The target is a ribosomal subunit interface protein from Psittacicella: MALDVVGKAFEVTDAIKSHADKVVGKLSKLKVDLSYNTLALKKDGANYVTEYEVQTNLGRFFARGSATDCYVSITEAVNKIYDQVKKKLDKLQHPNKGKVAA

The starting design is an antibody Fv: VH: QVQLQQSDAELVKPGASVKISCKASGYTYTDYDMHWVKQKPEQGLEWIGYIDMYNGNTKYNEKFKGKATLTADKSSSTAYMQLNSLTSEDSAVYFCKMDPFGYWGQGTTLTVSS VL: DIVMTQSQKFMSTSLGNRVSVTCKASQNVNNFVAWFQQKPGQSPKTLIYSASRRASGVPDRFTGSGSGTDFTLTINNVQSEDLAEYFCQQDYDYPVTFGGGTKLEIK

Modelled complex:
């Protein structure tokens, strides 16, 4: 599923889109199916804020990155999603079965 | 299953303050925003603001600056909204909403009367 | 502030029919539109986010469409439990704003 890079009252340049595509490519290592893949950018005071949302076969994931450098905010958001999805995958591969009371 | 549980209805006098809580359960991550929304029967829905549950950053609707203060205790996954200097115009149902996932709390009715 | 206009306050339909609720934004909001259902005395329930994506657990007879300024919530095969008020919302720019709502009645 191709990445959709959009601005919330923010101009998305070709350089920004290219960086986002490159960093999001990291998720291919997790071997999950993506049915929704959207990265939204905005400016909040001195910070660039990246909101990254994915719909996967494991569920819906969302993370936010925030930095004075736009490219750093993108990387931060994607790294958080990577970690969330990886934790979910690890849980399924090493399950704590038998929904233990207390 | 994610649930948002809000504190009980409040009946308060003009000039008082109230603090409404919203506790999230069934979701183990903190990368979400808790939004607050006001609803009066005849006036629809108004956005008050949000708090980022990860870092505590807030954004307010200008209409509610000075009226509302948003805080969070991320260790208990609980967001709070304090409403100050209450008047009859503050009587409404107040909702929390977890974004982007779109889960809504059950609502807290605030009645301001003398 | 971005104004979200739902031009019809009331709509009436019959069981099994198709109904469309419309919402117009005062400026381009890309696809940053959500739709909510609210039954009397209840909290809103999210139906659609990002203009066209169904929230978890929402029946596929609810569909969202549109981008830019014109958005539509379509309910196919209307059921009795669809008696509710429907609101649109934009979160493209702050403040977040809602449409005035459309009450759906079923004959």
């Amino acid at each position: 599923m191709a990445l959709d890079v959009v601005g919330k009252a923010f101009e998305v340049t070709d350089a920004i889109k290219s960086h986002a595509d490159k960093v999001v490519g990291k998720l291919s290592k997790l071997k999950v199916d993506l049915s929704y893949n959207t990265l939204a950018l905005k400016k909040d005071g001195a910070n660039y804020v990246t909101e990254y949302e994915v719909q996967t076969n494991l569920g819906r994931f969302f993370a936010r990155g925030s930095a004075t450098d736009c490219y750093v905010s993108i990387t931060e958001a994607v790294n958080k999603i990577y970690d969330q999805v990886k934790k979910k995958l690890d849980k399924l591969q090493h399950p704590n079965k038998g929904k233990v009371a207390a | 299953q994610v649930q948002l549980q809000q504190s009980d209805a409040e009946l308060v006098k003009p000039g008082a303050s109230v603090k409404i809580s919203c506790k999230a359960s069934g979701y183990t991550y903190t990368d979400y925003d808790m939004h607050w929304v006001k609803q009066k029967p005849e006036q629809g829905l108004e956005w008050i603001g949000y708090i980022d549950m990860y870092n505590g950053n807030t954004k307010y609707n200008e209409k509610f600056k000075g009226k509302a203060t948003l805080t969070a205790d991320k260790s208990s996954s609980t967001a709070y909204m304090q409403l100050n200097s209450l008047t009859s115009e503050d009587s409404a149902v107040y909702f929390c909403k977890m974004d982007p996932f779109g889960y809504w709390g059950q609502g807290t009715t605030l009645t301001v009367s003398s | 502030d971005i104004v979200m206009t739902q031009s019809q306050k009331f709509m009436s339909t019959s069981l099994g029919n198709r109904v469309s609720v419309t919402c117009k934004a005062s400026q381009n909001v890309n696809n940053f539109v959500a739709w909510f259902q609210q039954k009397p005395g209840q909290s809103p329930k999210t139906l659609i986010y990002s203009a066209s994506r169904r929230a978890s657990g929402v029946p596929d007879r609810f569909t969202g469409s549109g981008s830019g300024t014109d958005f539509t919530l379509t309910i196919n095969n209307v059921q009795s439990e669809d008696l509710a008020e429907y609101f649109c919302q934009q979160d493209y720019d702050y403040p977040v704003t809602f449409g005035g709502g459309t009450k759906l009645e079923i004959k």

The site spans the target's strands and an adjoining helix. VL covers V6, K8, A9 and Y36, while VH covers R60, F62 and R64 and reaches the helix at K80 and Q84. Binder residues always carry VH or VL, unprefixed residues belong to the target, and numbering is sequential along each chain. Every structure and outcome here is computed, and none is measured. Each variant is compared with the reference, the best design up to that point.

VL N31R is predicted to strengthen binding and becomes the reference. The asparagine in CDR-L1 has no steady partner, whereas the longer, positive arginine forms a salt bridge with D4. That bridge appears to outweigh a lost hydrogen bond from VL N30 to the G7 backbone.

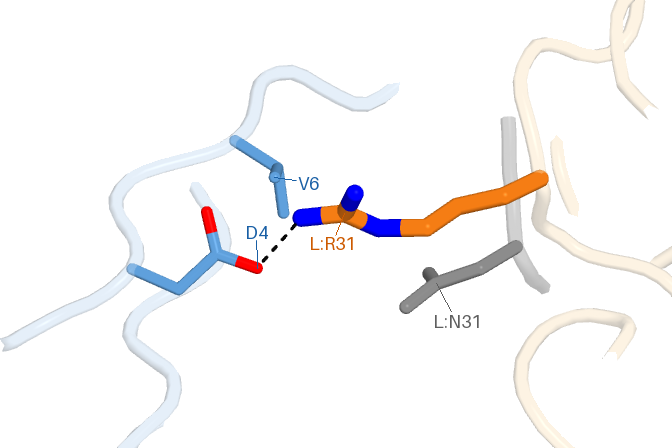
VL N31R is shown near D4 and V6, with the old side chain gray, the new one orange and target residues blue. These views use one predicted model apiece and draw its polar contacts as dashes; a bond that most other predictions lack is treated as absent in the text.

VH F101Q + VL R31I + VL Y92W comes out far behind in the prediction. It removes the CDR-H3 ring lying against R60 and F62, deletes the charge paired with D4, and enlarges the ring on K8 and A9. No reliable pose emerges, so the damage cannot be traced to one replacement.

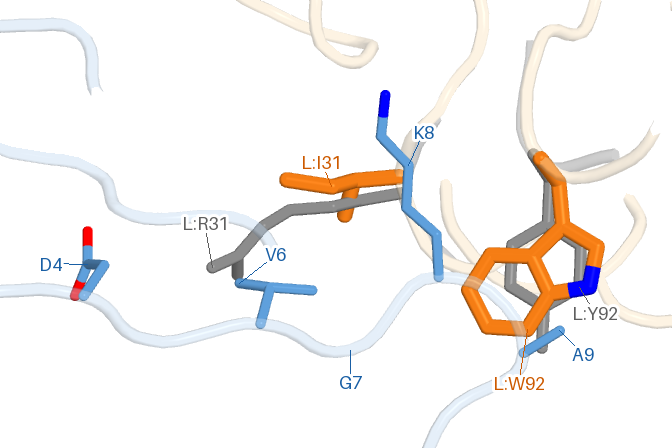
VL Y92W and VL R31I are shown with D4, V6, G7, K8 and A9.

VH Y29H + VL F32G is expected to hurt badly. In the reference, VH Y29 rests on F61 and Q84 and hydrogen-bonds to the Q84 backbone, while VL F32 covers V6 and K8. Shrinking one ring and removing the other plausibly loosens both ends of the interface, though the variant cannot be placed with confidence.

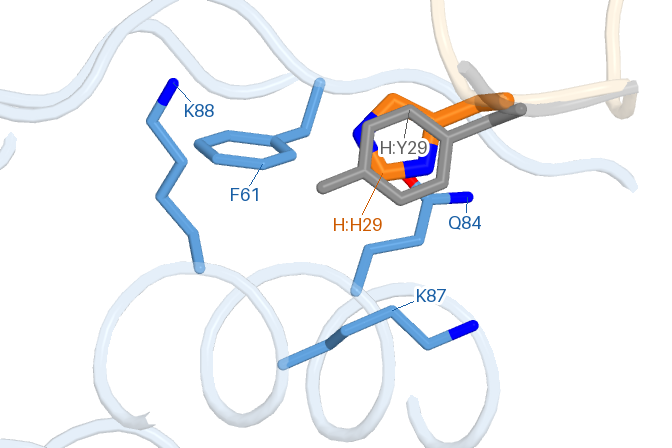
VH Y29H is laid onto the earlier pose beside F61, Q84, K87 and K88.

VH T28D is predicted to be harmless but no help, and the reference stays. The threonine has no regular contact, and the aspartate pairs with K91 on the helix. Elsewhere, VL R31 gains a hydrogen bond to T38 and VL R53 one to the S35 backbone. The new salt bridge may only repay the cost of taking its charges out of water.

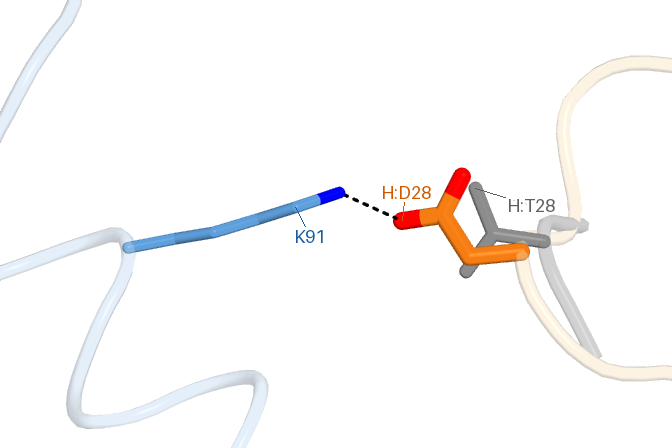
VH T28D is shown with K91.

VH T28D + VH D31S + VL V96I comes out ahead in the prediction, and all three replacements are kept. This time VH D28 only grazes K88. VH S31 gives up the aspartate's salt bridge to K80, hydrogen bond to Q84 and packing on A63 for light contact with F62, A63 and Q84. VL position 96 stays out of steady contact. VL R31 gains the T38 bond, but VH Y29 loses its packing on Q84. These contacts do not explain the gain.

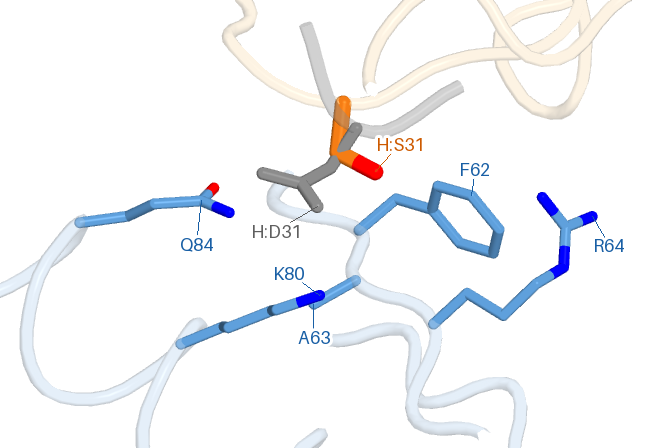
VH D31S is shown with F62, A63, R64, K80 and Q84.

VH P100D is predicted to weaken binding. The proline sits against E53 and F62, with its backbone bonded to R60, whereas the aspartate merely brushes R60 and F62. The bridge from VH D52 to R64 also goes. A carboxylate is probably a poor fit between an acid and an aromatic ring.

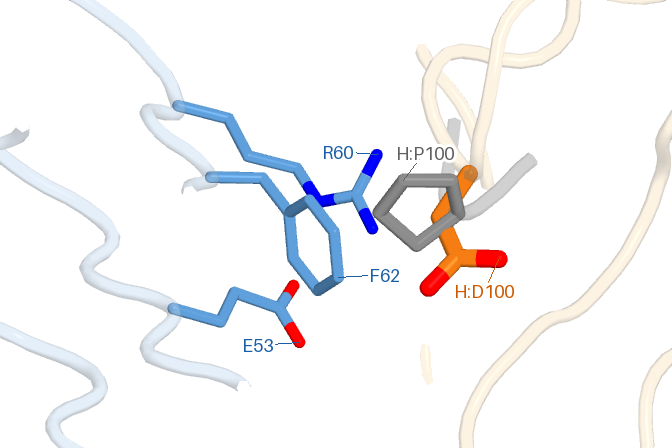
VH P100D is shown with E53, R60 and F62.

VH D28T + VH P100D falls far behind in the prediction. The restored threonine loses a glancing contact with K88. VH D100 keeps the R60 backbone bond and F62 packing here, so their loss cannot be the whole problem with aspartate. Both variants do lose the E53 packing and the bridge from VH D52 to R64, but the contacts leave the larger drop unexplained.

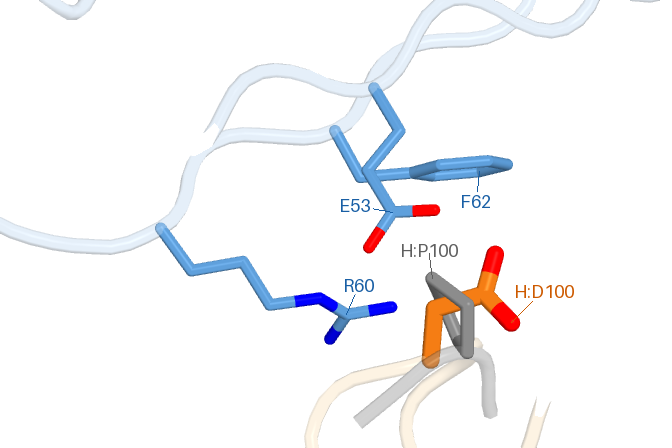
VH P100D in this variant is shown beside E53, R60 and F62.

VL D91E is expected to hurt. The CDR-L3 aspartate holds K8 through a salt bridge and a backbone hydrogen bond. Glutamate, one methylene longer, hardly meets K8, and VL R31 loses its bond to T38. The likely cost is releasing K8 with nothing in exchange, even though the charge is conserved.

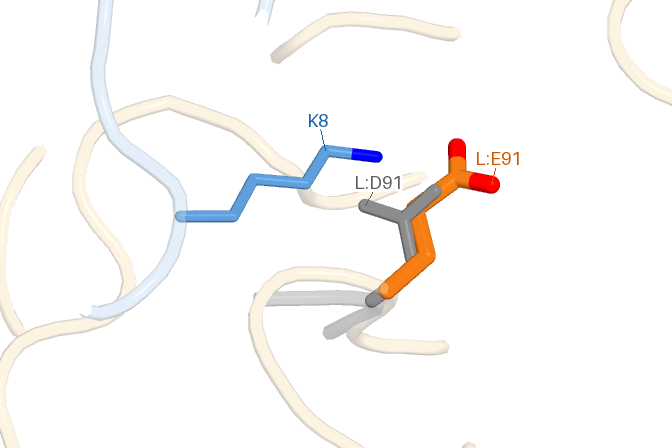
VL D91E is shown with K8.

VH Y32H + VL R31D + VL S50I is predicted to be very harmful. VH Y32 and VL S50 only skim F62 and Y36, respectively, while VL R31 engages D4 and T38. Placing an acid opposite D4 is the natural suspect, but the variant has no trustworthy pose to confirm it.

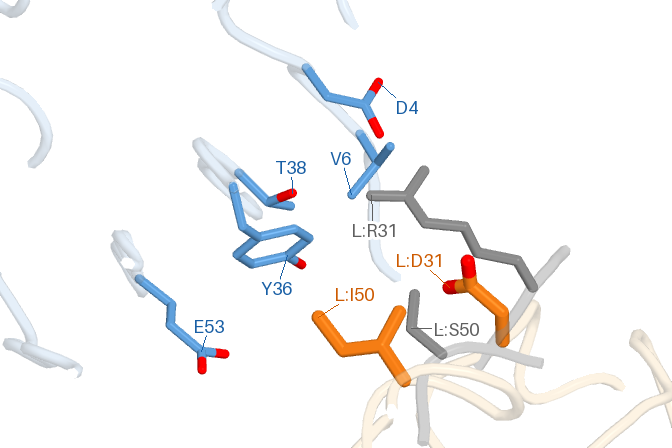
VL R31D and VL S50I are shown with D4, V6, Y36, T38 and E53.

With VL Y92H, binding is predicted to weaken. Histidine keeps the tyrosine's packing on K8 and A9 and its hydrogen bond to the A9 backbone, although VL R31 loses T38. The smaller, more polar ring may cover this patch less well, but the contacts alone say little.

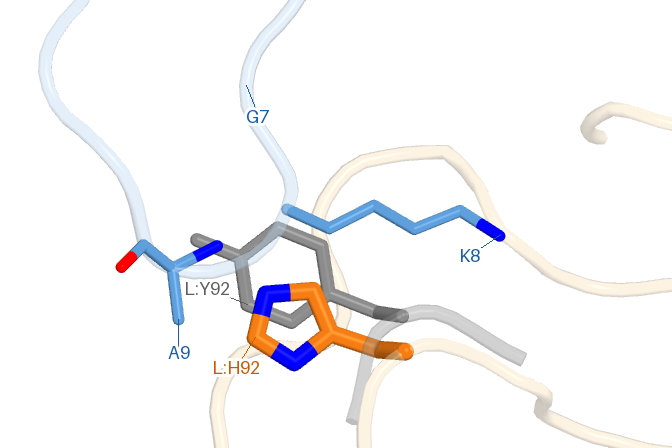
VL Y92H is shown with G7, K8 and A9.

VH Y50P + VL R53F comes out behind in the prediction. The phenylalanine lies on Y36 as the arginine does, and the proline drops a faint contact with R64. VL Y94 loses its hydrogen bond to K42, while VH D28 and VH Y29 gain contacts on the helix. Proline may distort the base of CDR-H2, or the arginine's charge may matter; neither is tested alone.

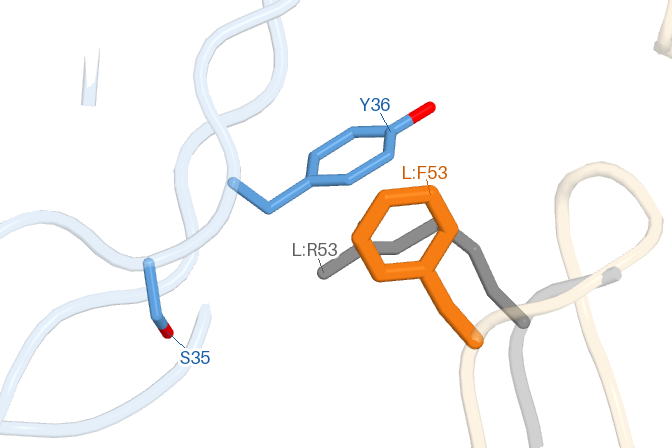
VL R53F is shown with S35 and Y36.

VH S31Q + VL F32V is expected to hurt severely. The glutamine adds a hydrogen bond to the R64 backbone, but the valine keeps only the K8 part of the phenylalanine's packing and leaves V6. VL D91 also loses its backbone bond to K8, and VL R31 its bond to T38. The missing ring is a plausible cause, though the glutamine may contribute.

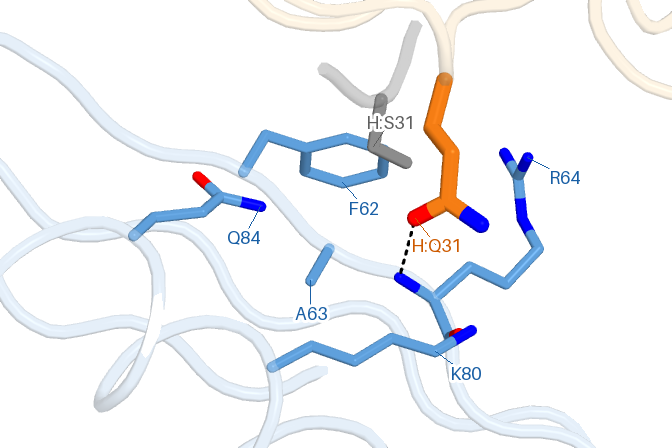
VH S31Q is shown with F62, A63, R64, K80 and Q84.

For VH D52E + VH P100D, the prediction is much weaker binding. One replacement lengthens the acid paired with R64, and the other again puts a carboxylate by E53 and F62. The pose is too uncertain to read, but the result agrees with the earlier penalty for VH P100D.

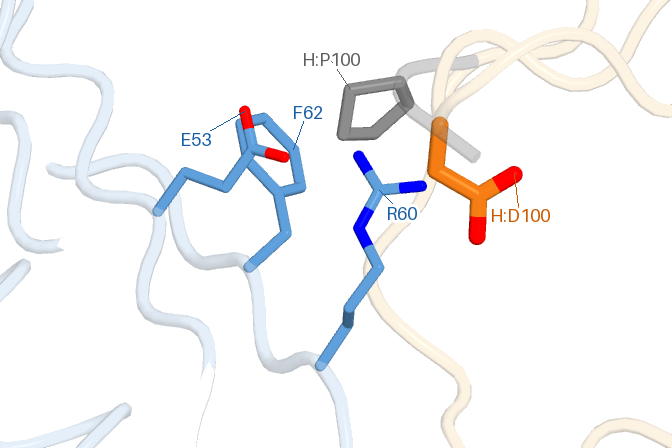
VH P100D is laid onto the earlier pose beside E53, R60 and F62.

VH Y50M + VH N55S is predicted to be helpful and becomes the reference. Neither new CDR-H2 residue has a steady target contact, and of the old pair only the tyrosine grazes R64. The pose shifts, so that VH D33 pairs with K42 and VL Y49 packs against and hydrogen-bonds to E53. In exchange, VH K59 loses its bridge to D44, and VH P100 loses its E53 packing and R60 backbone bond. The benefit seems indirect, perhaps arising from how the Fv sits.

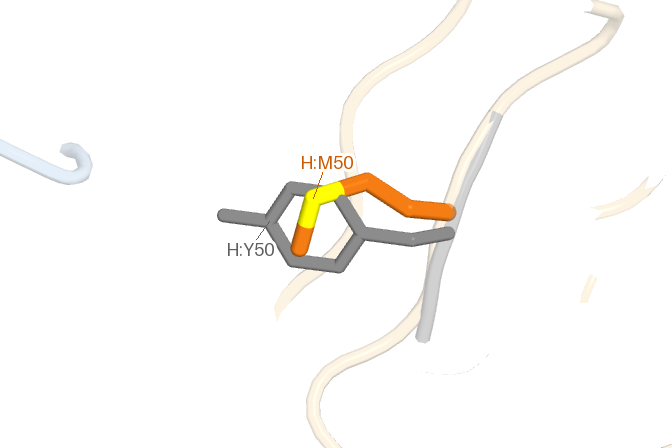
VH Y50M is shown with the old binder laid onto the new pose and no target residue close enough to draw.

The reversion VL R31N is predicted to be harmful. The D4 salt bridge disappears and the pose moves, separating VH D33 from K42 and VL Y49 from E53. New contacts from VH Y29 to Q84 and from VH S31 to the F62 backbone apparently fail to compensate. Arginine is thus favored over asparagine here in two different backgrounds.

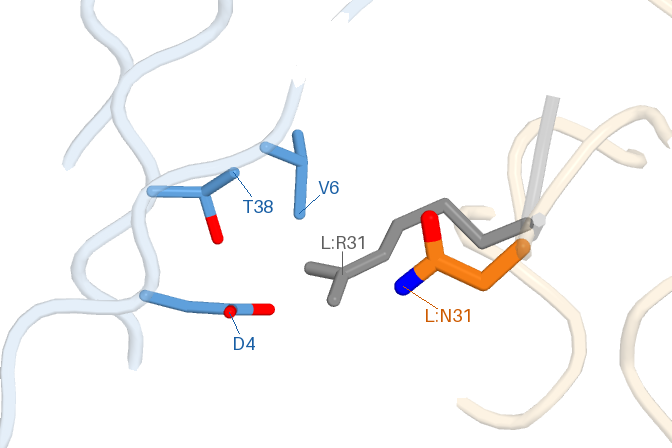
VL R31N is shown with D4, V6 and T38.

VH S31Q + VH F101W + VL F32W lands behind the reference in the prediction. Each larger side chain touches more: VH Q31 settles on F62, A63 and R64, VH W101 adds F61, and VL W32 adds a hydrogen bond to the G7 backbone. However, the bridges from VH D33 to K42 and from VL R53 to E53 are lost. The added bulk may displace pairings worth more than it brings.

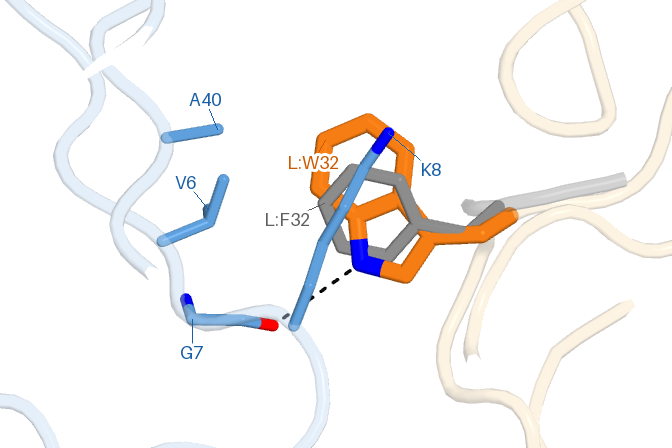
VL F32W is shown with V6, G7, K8 and A40.

VL Y49N + VL D91W is expected to help, and both replacements enter the reference. The framework asparagine gives up the tyrosine's contacts with E53 and R60. The tryptophan trades the K8 salt bridge for packing and a backbone hydrogen bond with the same lysine, whose long aliphatic stem can suit a ring. The pose shifts and VH D33 leaves K42, while VH Y27 bonds to the R60 backbone and VH Y29 engages F61 and the Q84 backbone. Either replacement could drive the gain.

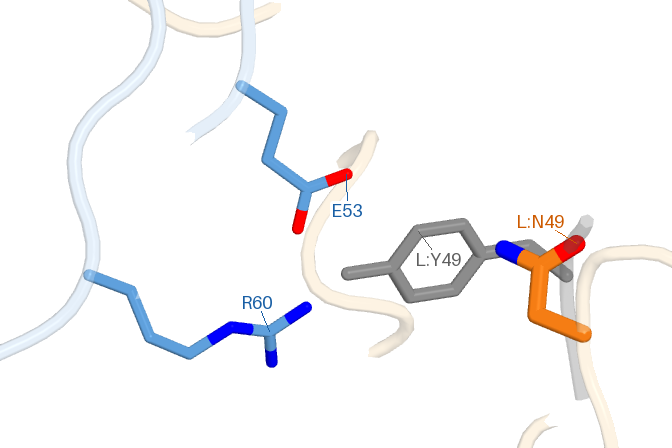
VL Y49N is shown with E53 and R60.

VH Y29F + VH F101Y is predicted to weaken binding sharply. Without its hydroxyl, VH F29 loses the Q84 backbone bond and no longer rests on F61 or Q84. VH Y101 gains a hydrogen bond to E53 but loses F61 and the backbone bond to R60. In the shifted pose, VH Y27 and VH S31 lose their bonds to the R60 and F62 backbones. Changing only hydroxyls seems enough to unseat VH from this strand, though the two effects are not separated.

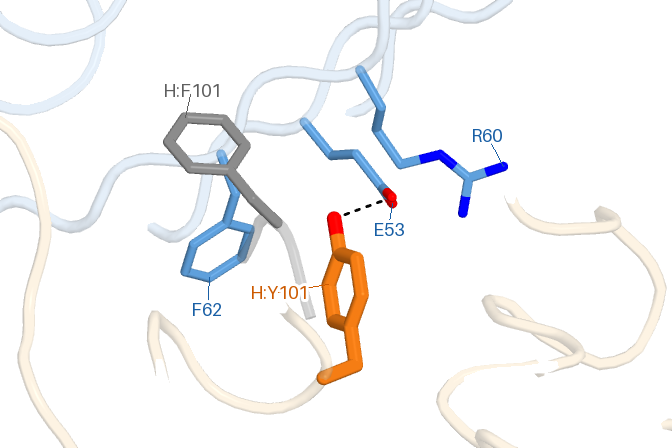
VH F101Y is shown with E53, R60 and F62, with the old binder laid onto the new pose.

The best design overall carries VH T28D + VH D31S + VH Y50M + VH N55S + VL N31R + VL Y49N + VL D91W + VL V96I. It comes out far ahead of the start in the prediction, with a confidently modelled interface.

Its sequence is: VH: QVQLQQSDAELVKPGASVKISCKASGYDYTSYDMHWVKQKPEQGLEWIGMIDMYSGNTKYNEKFKGKATLTADKSSSTAYMQLNSLTSEDSAVYFCKMDPFGYWGQGTTLTVSS VL: DIVMTQSQKFMSTSLGNRVSVTCKASQNVNRFVAWFQQKPGQSPKTLINSASRRASGVPDRFTGSGSGTDFTLTINNVQSEDLAEYFCQQWYDYPITFGGGTKLEIK

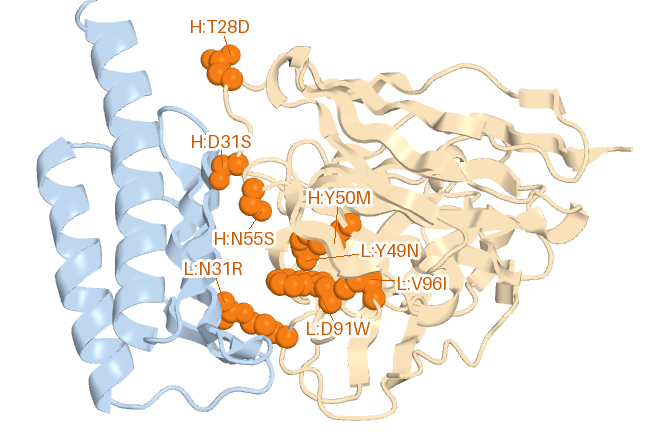
The whole final complex shows the target in pale blue, the binder in pale orange and the side chains that differ from the start as orange spheres.

On the VL side, the predictions favor arginine at VL 31 facing D4, the best isolated gain, and aromatic cover over V6, K8 and A9 from VL F32, VL W91 and VL Y92. The tryptophan is supported only together with VL N49. On the VH side, they favor VH P100 and VH F101 against the stretch from R60 to F62, tyrosine at VH 29 reaching F61 and Q84, and a small serine at VH 31. The best design also keeps VH D33 and VH D52 paired with R64. Much of the VH evidence comes from combined replacements, including VH M50 and VH S55, which are favored as a pair without steady target contact.

The predictions disfavor aspartate at VH 100, glutamate at VL 91, histidine at VL 92, loss of the VL 31 arginine, and combinations that remove the VL 32 ring. Extra bulk or an extra salt bridge does not reliably improve predicted binding, so each replacement is best judged by what it does to the whole pose.